Designing a minibinder against a bacterial Aha1-like domain

The starting design is a helical minibinder of 65 residues that lays its first and third helices against strands and loops of the target, a bacterial Activator of Hsp90 ATPase homologue 1/2-like C-terminal domain-containing protein.

Target sequence: MTEMVVSESLERSAKLKTRSHIHEELFDVTPEGMFGILVTPSAICKWWGATQAIVLPKKGGIWAAAWGDEDDPDYVSSATLLEFDPPRRLTMKYGEYHAKSGQLPFRFSEDAITIFSIMEAEKGCTLRVEQTGFPADAAADDFYDACKTGWKNTFIGIRNYFNENPPK

Starting binder sequence: MIDKIKFEELYKYLEDSLRNSLRAEKVDAHTLDDIVDKYIKKMSKFNSFKELKEAVEEYLEEEKQ

Predicted structure:
Amino acid sequence: MTEMVVSESLERSAKLKTRSHIHEELFDVTPEGMFGILVTPSAICKWWGATQAIVLPKKGGIWAAAWGDEDDPDYVSSATLLEFDPPRRLTMKYGEYHAKSGQLPFRFSEDAITIFSIMEAEKGCTLRVEQTGFPADAAADDFYDACKTGWKNTFIGIRNYFNENPPK
Amino acid sequence: MIDKIKFEELYKYLEDSLRNSLRAEKVDAHTLDDIVDKYIKKMSKFNSFKELKEAVEEYLEEEKQ
């Protein structure tokens, strides 16, 4: 059962106010090459820094990653694939986030979505990542800011991945 | 010894995903339950991310057959 993070005693039946962040960069790789690293567990571990990843590459499948010790992870993030449209689009809804440090002081809205869009460009492709559904409430500020900064660093990881693993 | 993170909800997602994938292949109900039991429910007593990962990988390898 999903609970709203903001005080429910004062909430209207309308959805909670949320915020998003967007990251977009050009990469000198094909759309197919880019899509491949988003759904290949060994690649995810390299560009995202996870120690393990799981992908069931179809609509309704799991997309998850774990960080830390292989037998006792520090935290896990999981999602369900809503759109699986190679090589252009991969969309997912947040499922579960588990951490040894404790639960988040809020819960994501039902509209918490991560959207990967890959657009063919004159030389390579543009990767656009949009994450939505972060509560606008101050309790979510630190996590929202960490995710926003984290994806900026993750794009650097993706670029480093392709530098070390040039597409053929 | 520190308690491991429990992944019961991840196992439920995998179970639902496997069921949906197998329904799309028109697998009969008995075969569906057997596959789910083989890969998901047998792991419920001793849950870990690694065991879930291995189950998904085995499923995907068999799907190629």

On the binder's third helix, Phe49 rests among the target's Gln52, Ala53, Ile54, Ala64, Ala65, Ala66 and Val76. Binder Leu52, Lys53 and Val56 meet target Ile54, binder Tyr59 and Leu60 meet target Leu56, and binder Glu63 forms a salt bridge with target Lys58. The first helix runs from the target's His98 past Ile62 to Gly60.

All structures and outcomes here come from comparing computer predictions, and none is measured. Each variant makes one or more swaps in the running best binder and is judged against it.

1. Q: Leu14, on the first helix, only grazes the target's Leu56. What does the smaller side chain of L14V do? A: Predicted affinity rises, and the swap is carried forward. Val14 lies against target Ile62, while binder Tyr13 gains contacts with target Ile62 and Ser78, and binder Ile5 with target Tyr75. The shorter side chain may let the helix settle closer.

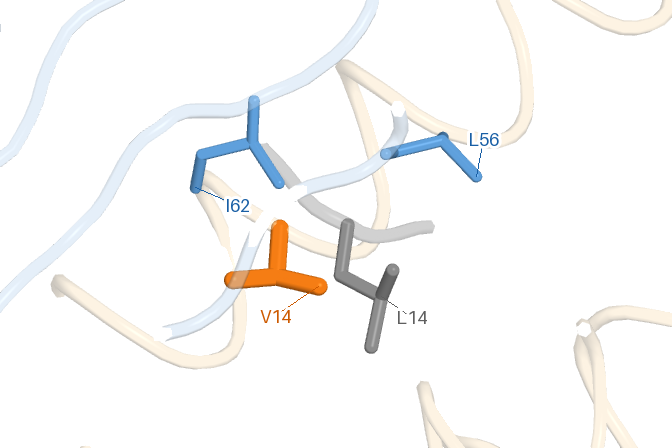
L14V near target Leu56 and Ile62, with the old side chain gray, the new one orange and target residues blue. Only one of the repeated predictions is pictured each time, with dashes for its possible hydrogen bonds; the text follows the consensus of the predictions, so the two can differ.

2. Q: Glu9 touches the target's His98, near the like-charged Glu96. Tyr13 lies on the target's Ile62, Ser78, Ala79 and Gly95 and hydrogen-bonds to its Thr80, while Lys53 contacts its Gln52 and Ile54. How do E9L, Y13M and K53M fare? A: Predicted affinity falls sharply. The model finds no reliable arrangement for the complex, so the cause is hard to place. Removing a possible charge repulsion is not enough in this combination.

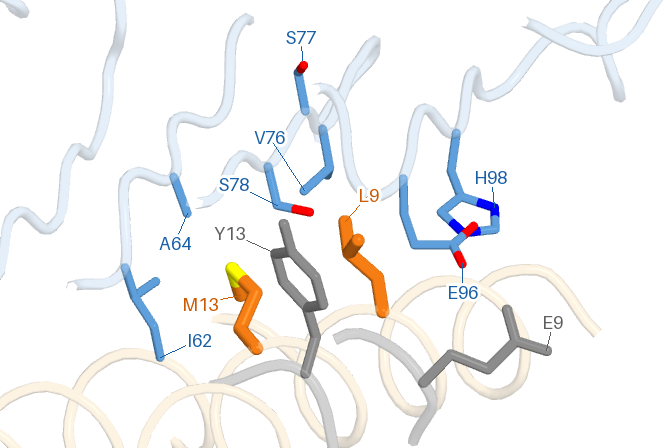
Y13M and E9L with target residues including Ile62, Ser78, Glu96 and His98.

3. Q: Met1, in the binder's opening loop, has no lasting contact with the target. Does M1S matter? A: It is disfavored by the calculation. Ser1 brushes target Asp72 and Lys100, and binder Ile5 loses target Val76. These small shifts offer no clear explanation.

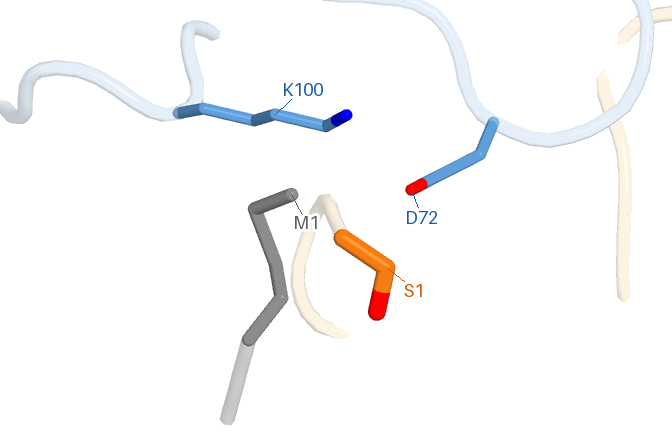
M1S near target Asp72 and Lys100, with the old binder overlaid on the new pose.

4. Q: Tyr13 hydrogen-bonds to the target's Thr80, Phe49 covers the patch around its Ala64 to Ala66, and Lys53 meets its Gln52 and Ile54. What follows from Y13I, F49E and K53F? A: The combination is predicted to weaken binding greatly, and its placement becomes uncertain. Putting a charged glutamate on a mostly nonpolar patch is a plausible cost, though any of the swaps could contribute.

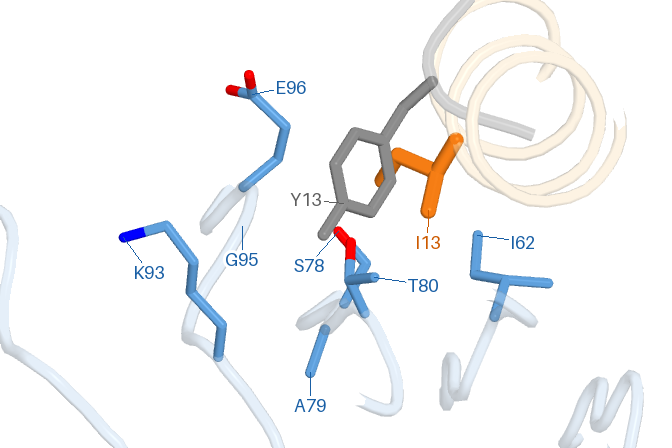
Y13I overlaid on the earlier design's pose, near target Ile62, Ser78, Thr80 and Gly95.

5. Q: Glu9 sits near the target's Glu96, Ser21 touches its Lys58, and Phe49 lies over its Ile54 and nearby alanines. What about E9D, S21E and F49N? A: Predicted affinity is much lower, with no dependable binding geometry. Asparagine is small and polar, so it probably cannot replace the ring's broad nonpolar contact, but the other swaps share the suspicion.

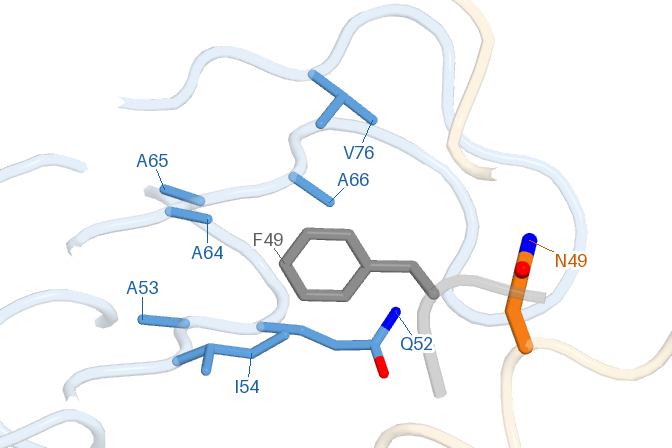
F49N overlaid on the earlier design's pose, among target Gln52, Ile54, Ala64, Ala66 and Val76.

6. Q: Tyr59, on the third helix, leans on the target's Leu56. How does a different ring fare in Y59H? A: This single swap is expected to reduce affinity severely. The model can no longer place the binder with any certainty. Histidine is smaller and more polar, and may cover the leucine poorly or support the binder's own fold less well.

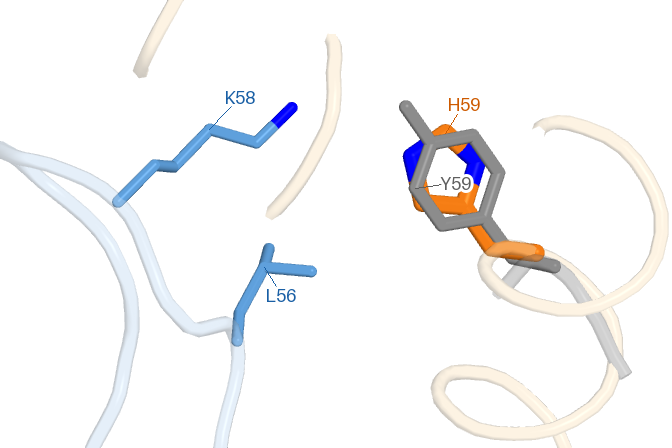
Y59H beside target Leu56 and Lys58.

7. Q: Ser21, on the first helix, touches the target's Lys58. What happens with S21V? A: The calculation favors it, and it joins the running best. Val21 keeps target Lys58 and adds Gly60, probably because its branched side chain fills more space against that loop. Elsewhere, binder Ile2 gains a backbone hydrogen bond with target Lys100 and binder Phe7 reaches target Val76, while binder Ile5 leaves target Pro73 and Val76.

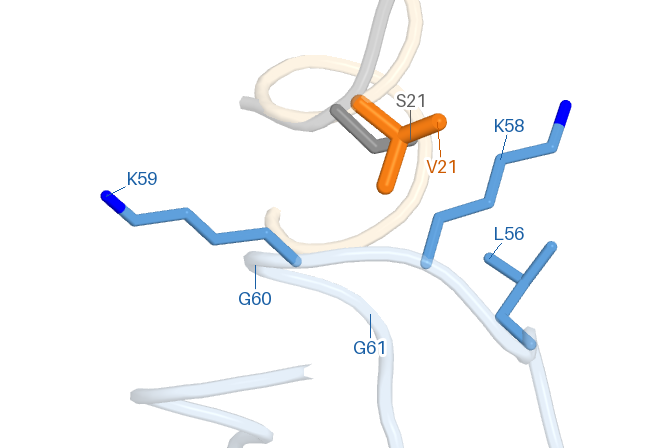
S21V beside target Leu56 and the stretch from Lys58 to Gly61.

8. Q: Met1 now skims the target's Lys100 and Ser101, Lys6 has no regular partner, and Tyr13 still spans the target's Ile62 to Thr80 surface with its hydrogen bonds. What do M1S, K6E and Y13A do together? A: Predicted affinity is higher, and all three are kept. Ser1 and Glu6 make no persistent contact, and Ala13 only brushes target Ile62. The contacts do not explain the gain, and no one swap can take the credit. Tyr13's hydrogen bonds are evidently dispensable here.

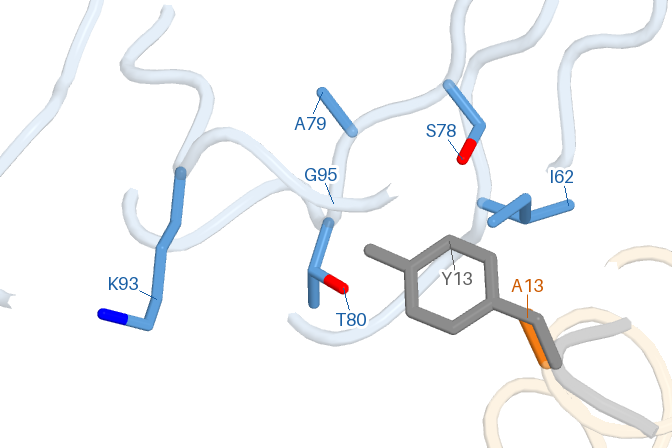
Y13A with target residues including Ile62, Ser78, Ala79 and Thr80.

9. Q: Phe7, on the first helix, rests on the target's Pro73 and Val76. What is the effect of F7K? A: It is predicted to weaken binding. Lys7 finds no stable partner, likely because a flexible, charged side chain suits this nonpolar spot less well. Binder Ile5 also loses target Tyr75 and Ala99, and binder Val14 loses target Ile62, although binder Asn20 gains target Gly60.

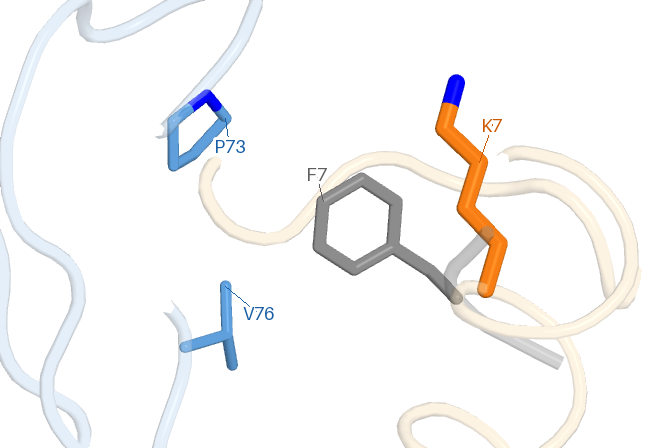
F7K next to target Pro73 and Val76.

10. Q: Glu9 remains near the target's Glu96, Phe49 on its alanine-rich patch, and Lys53 against its Gln52 and Ile54. How do E9Y, F49Y and K53L compare? A: Predicted affinity drops steeply. Tyr9 meets target His98, and Leu53 meets target Pro41 and Ile54. Tyr49 gains target Pro73 but loses Ala53, Ile54, Ala64 and Ala65, while binder Phe7 loses target Pro73 and Val76. The added hydroxyl may push the ring out of its seat, though its share of the loss is unknown.

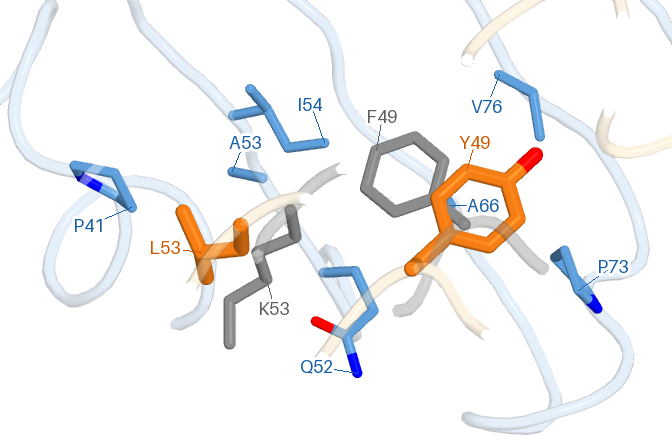
F49Y and K53L with target residues including Pro41, Gln52, Ile54, Pro73 and Val76.

11. Q: Ala13 lightly touches the target's Ile62, Phe49 covers its nonpolar patch, and Glu63 pairs with its Lys58. What comes of A13Y, F49E and E63D? A: The calculation strongly disfavors them and yields no trustworthy complex. Charge at position 49 is again a suspect, but the swaps also undo Y13A and shorten the acid that reaches target Lys58.

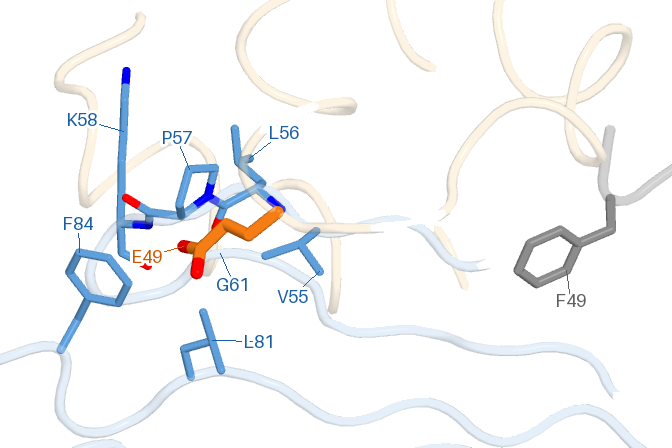
F49E overlaid on the earlier design's pose, with target residues including Val55, Leu56, Pro57 and Lys58.

12. Q: Leu10 grazes the target's Ala64, Val76 and Ser78, Phe49 sits over its Ala64 to Ala66, and Glu63 bridges to its Lys58. What about L10T, F49Y and E63Y? A: Predicted affinity is lower. Thr10 only skims target Val76, and Tyr63 loses the salt bridge, although binder Lys50 forms one with target Glu70. Tyr49 again trades target Ala53, Ala64 and Ala65 for Pro73. That repeated shift suggests tyrosine fits the patch less snugly, though the lost bridge may also count.

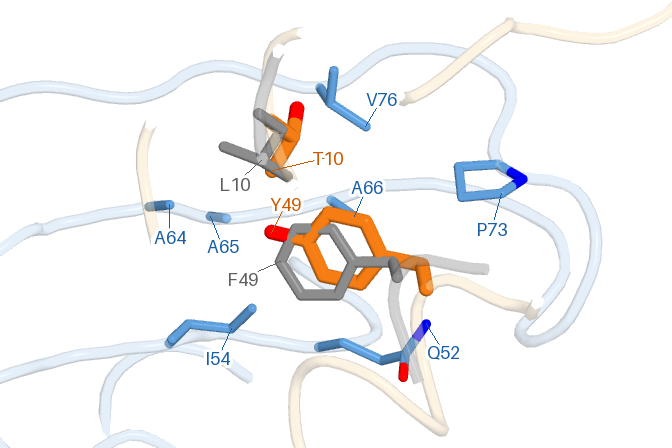
F49Y and L10T with target residues including Gln52, Ile54, Ala64, Pro73 and Val76.

13. Q: Val21 now contacts the target's Leu56, Lys58 and Gly60. What does V21A do? A: It is expected to reduce affinity. Ala21 retains only target Lys58, and binder Phe7 loses target Val76. Since valine outperforms both serine and alanine, this site seems to reward enough nonpolar bulk to reach across the loop.

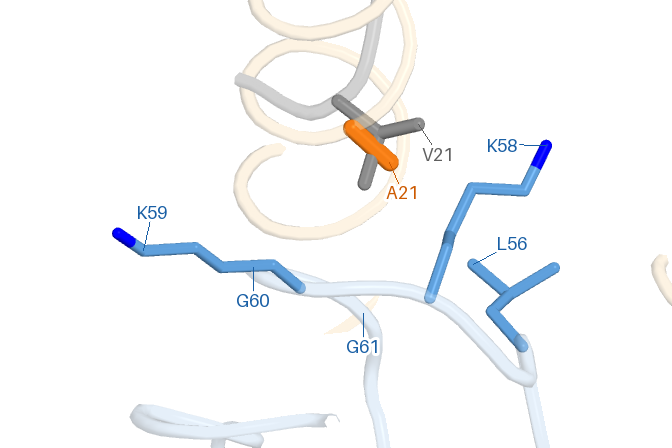
V21A beside target Leu56, Lys58 and Gly60.

14. Q: Ile2 lies against the target's Lys100, while Glu6 and Ala24 have no consistent contacts. How do I2M, E6M and A24D fare? A: They are expected to enhance affinity and are carried forward. Met2 touches target Pro73 and makes a backbone hydrogen bond with Asp71. Met6 covers target Val76 and His98, and Asp24 meets target Lys59, where its negative charge may be welcome. These additions plausibly outweigh binder Ile5 leaving target Tyr75 and Ala99, and binder Phe7 leaving target Pro73, but their separate effects are unknown.

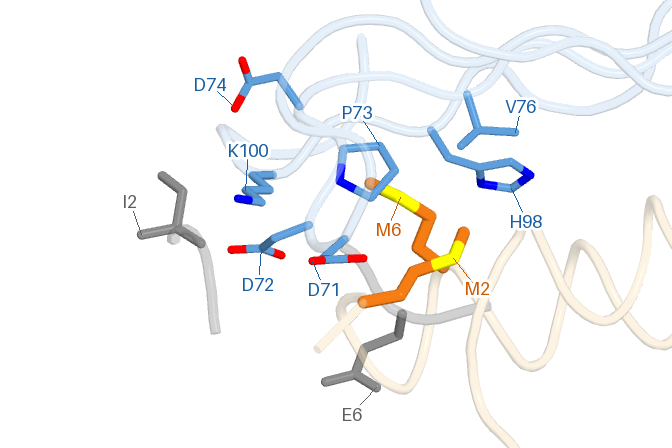
I2M and E6M near target Asp71, Pro73, Val76 and His98, with the old binder overlaid on the new pose.

15. Q: Val14 rests on the target's Ile62, Ser17 sits against its Gly61 and Ile62 and hydrogen-bonds to the latter's backbone, and Glu57 just reaches its Pro41. What follows from V14A, S17R and E57Q? A: Predicted affinity falls a long way, and the binder's position is unresolved. Arginine may be too large for serine's close approach, and alanine offers less to target Ile62, but neither is tested alone.

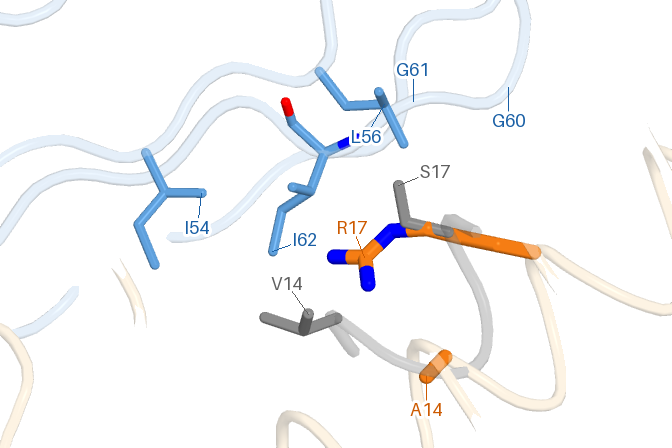
S17R and V14A overlaid on the earlier design's pose, near target Leu56, Gly60, Gly61 and Ile62.

16. Q: The binder's Lys53 lies along the target's Ala53 and Ile54. What happens with K53M alone? A: It is predicted to weaken binding drastically, leaving no credible docking arrangement. Methionine has a similar shape without the charge, so the charge may matter, although the contacts show no salt bridge to explain why. This swap could also account for much of the loss in variant 2.

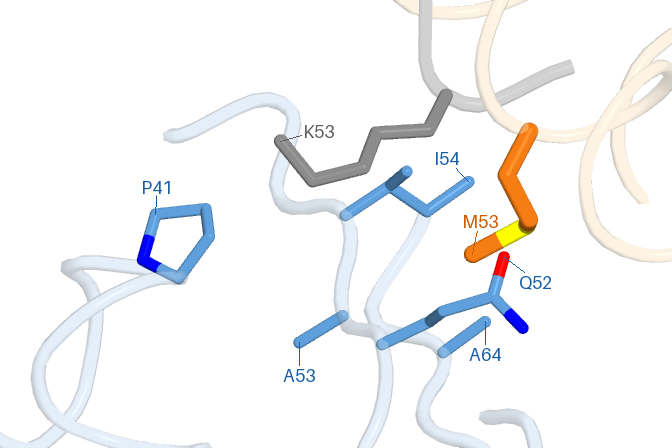
K53M with target Pro41, Gln52, Ala53, Ile54 and Ala64.

17. Q: Met6 covers the target's Val76 and His98, Leu10 brushes its Ile62, Ala64 and Val76, and Glu25 forms a salt bridge with its Lys58. What do M6E, L10V and E25T do? A: Predicted affinity is far lower. Glu6 only grazes target His98, Val10 skims target Val76 and His98, and Thr25 loses the bridge. Binder Met2 also loses target Asp71 and Pro73, and binder Val21 loses target Gly60. Loosening both ends of the first helix together is a likely cause.

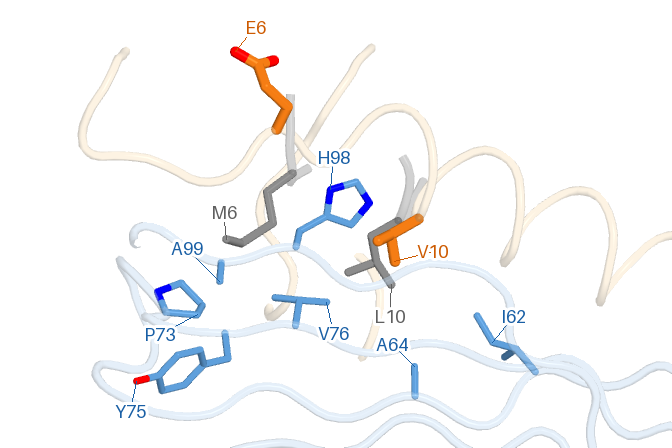
M6E and L10V with target residues including Ile62, Pro73, Val76 and His98.

The best design overall is variant 14, whose predicted affinity is far higher than the start's and whose interface is modelled with confidence. It differs from the start by M1S, I2M, K6M, Y13A, L14V, S21V and A24D.

Final binder sequence: SMDKIMFEELYKAVEDSLRNVLRDEKVDAHTLDDIVDKYIKKMSKFNSFKELKEAVEEYLEEEKQ

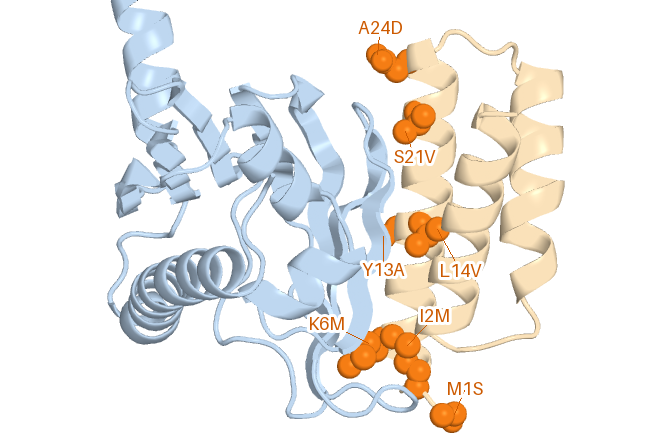
The whole final complex, with the target pale blue, the binder pale orange and side chains that differ from the start as orange spheres.

The predictions favor a binder that covers the target's nonpolar strand residues with closely fitting side chains. On the third helix, that means Phe49 on the target's alanine-rich patch, Lys53 and Val56 along target Ile54, and Tyr59 and Leu60 on target Leu56. Single swaps argue strongly against methionine at 53 and histidine at 59. Every variant replacing Phe49, whether with glutamate, asparagine or tyrosine, is disfavored, although each carries other swaps.

On the first helix, the predictions favor valine at 14 against target Ile62, valine at 21 across target Leu56, Lys58 and Gly60, and phenylalanine over lysine at 7. Evidence from combined swaps supports a small Ser17 near the target backbone, methionines at 2 and 6 near target Pro73, Val76 and His98, and acids at 24, 25 and 63 beside target Lys58 and Lys59. Position 13 needs no large side chain. The calculations caution against putting polar groups on the nonpolar patches, and equally against assuming that a more hydrophobic side chain always helps.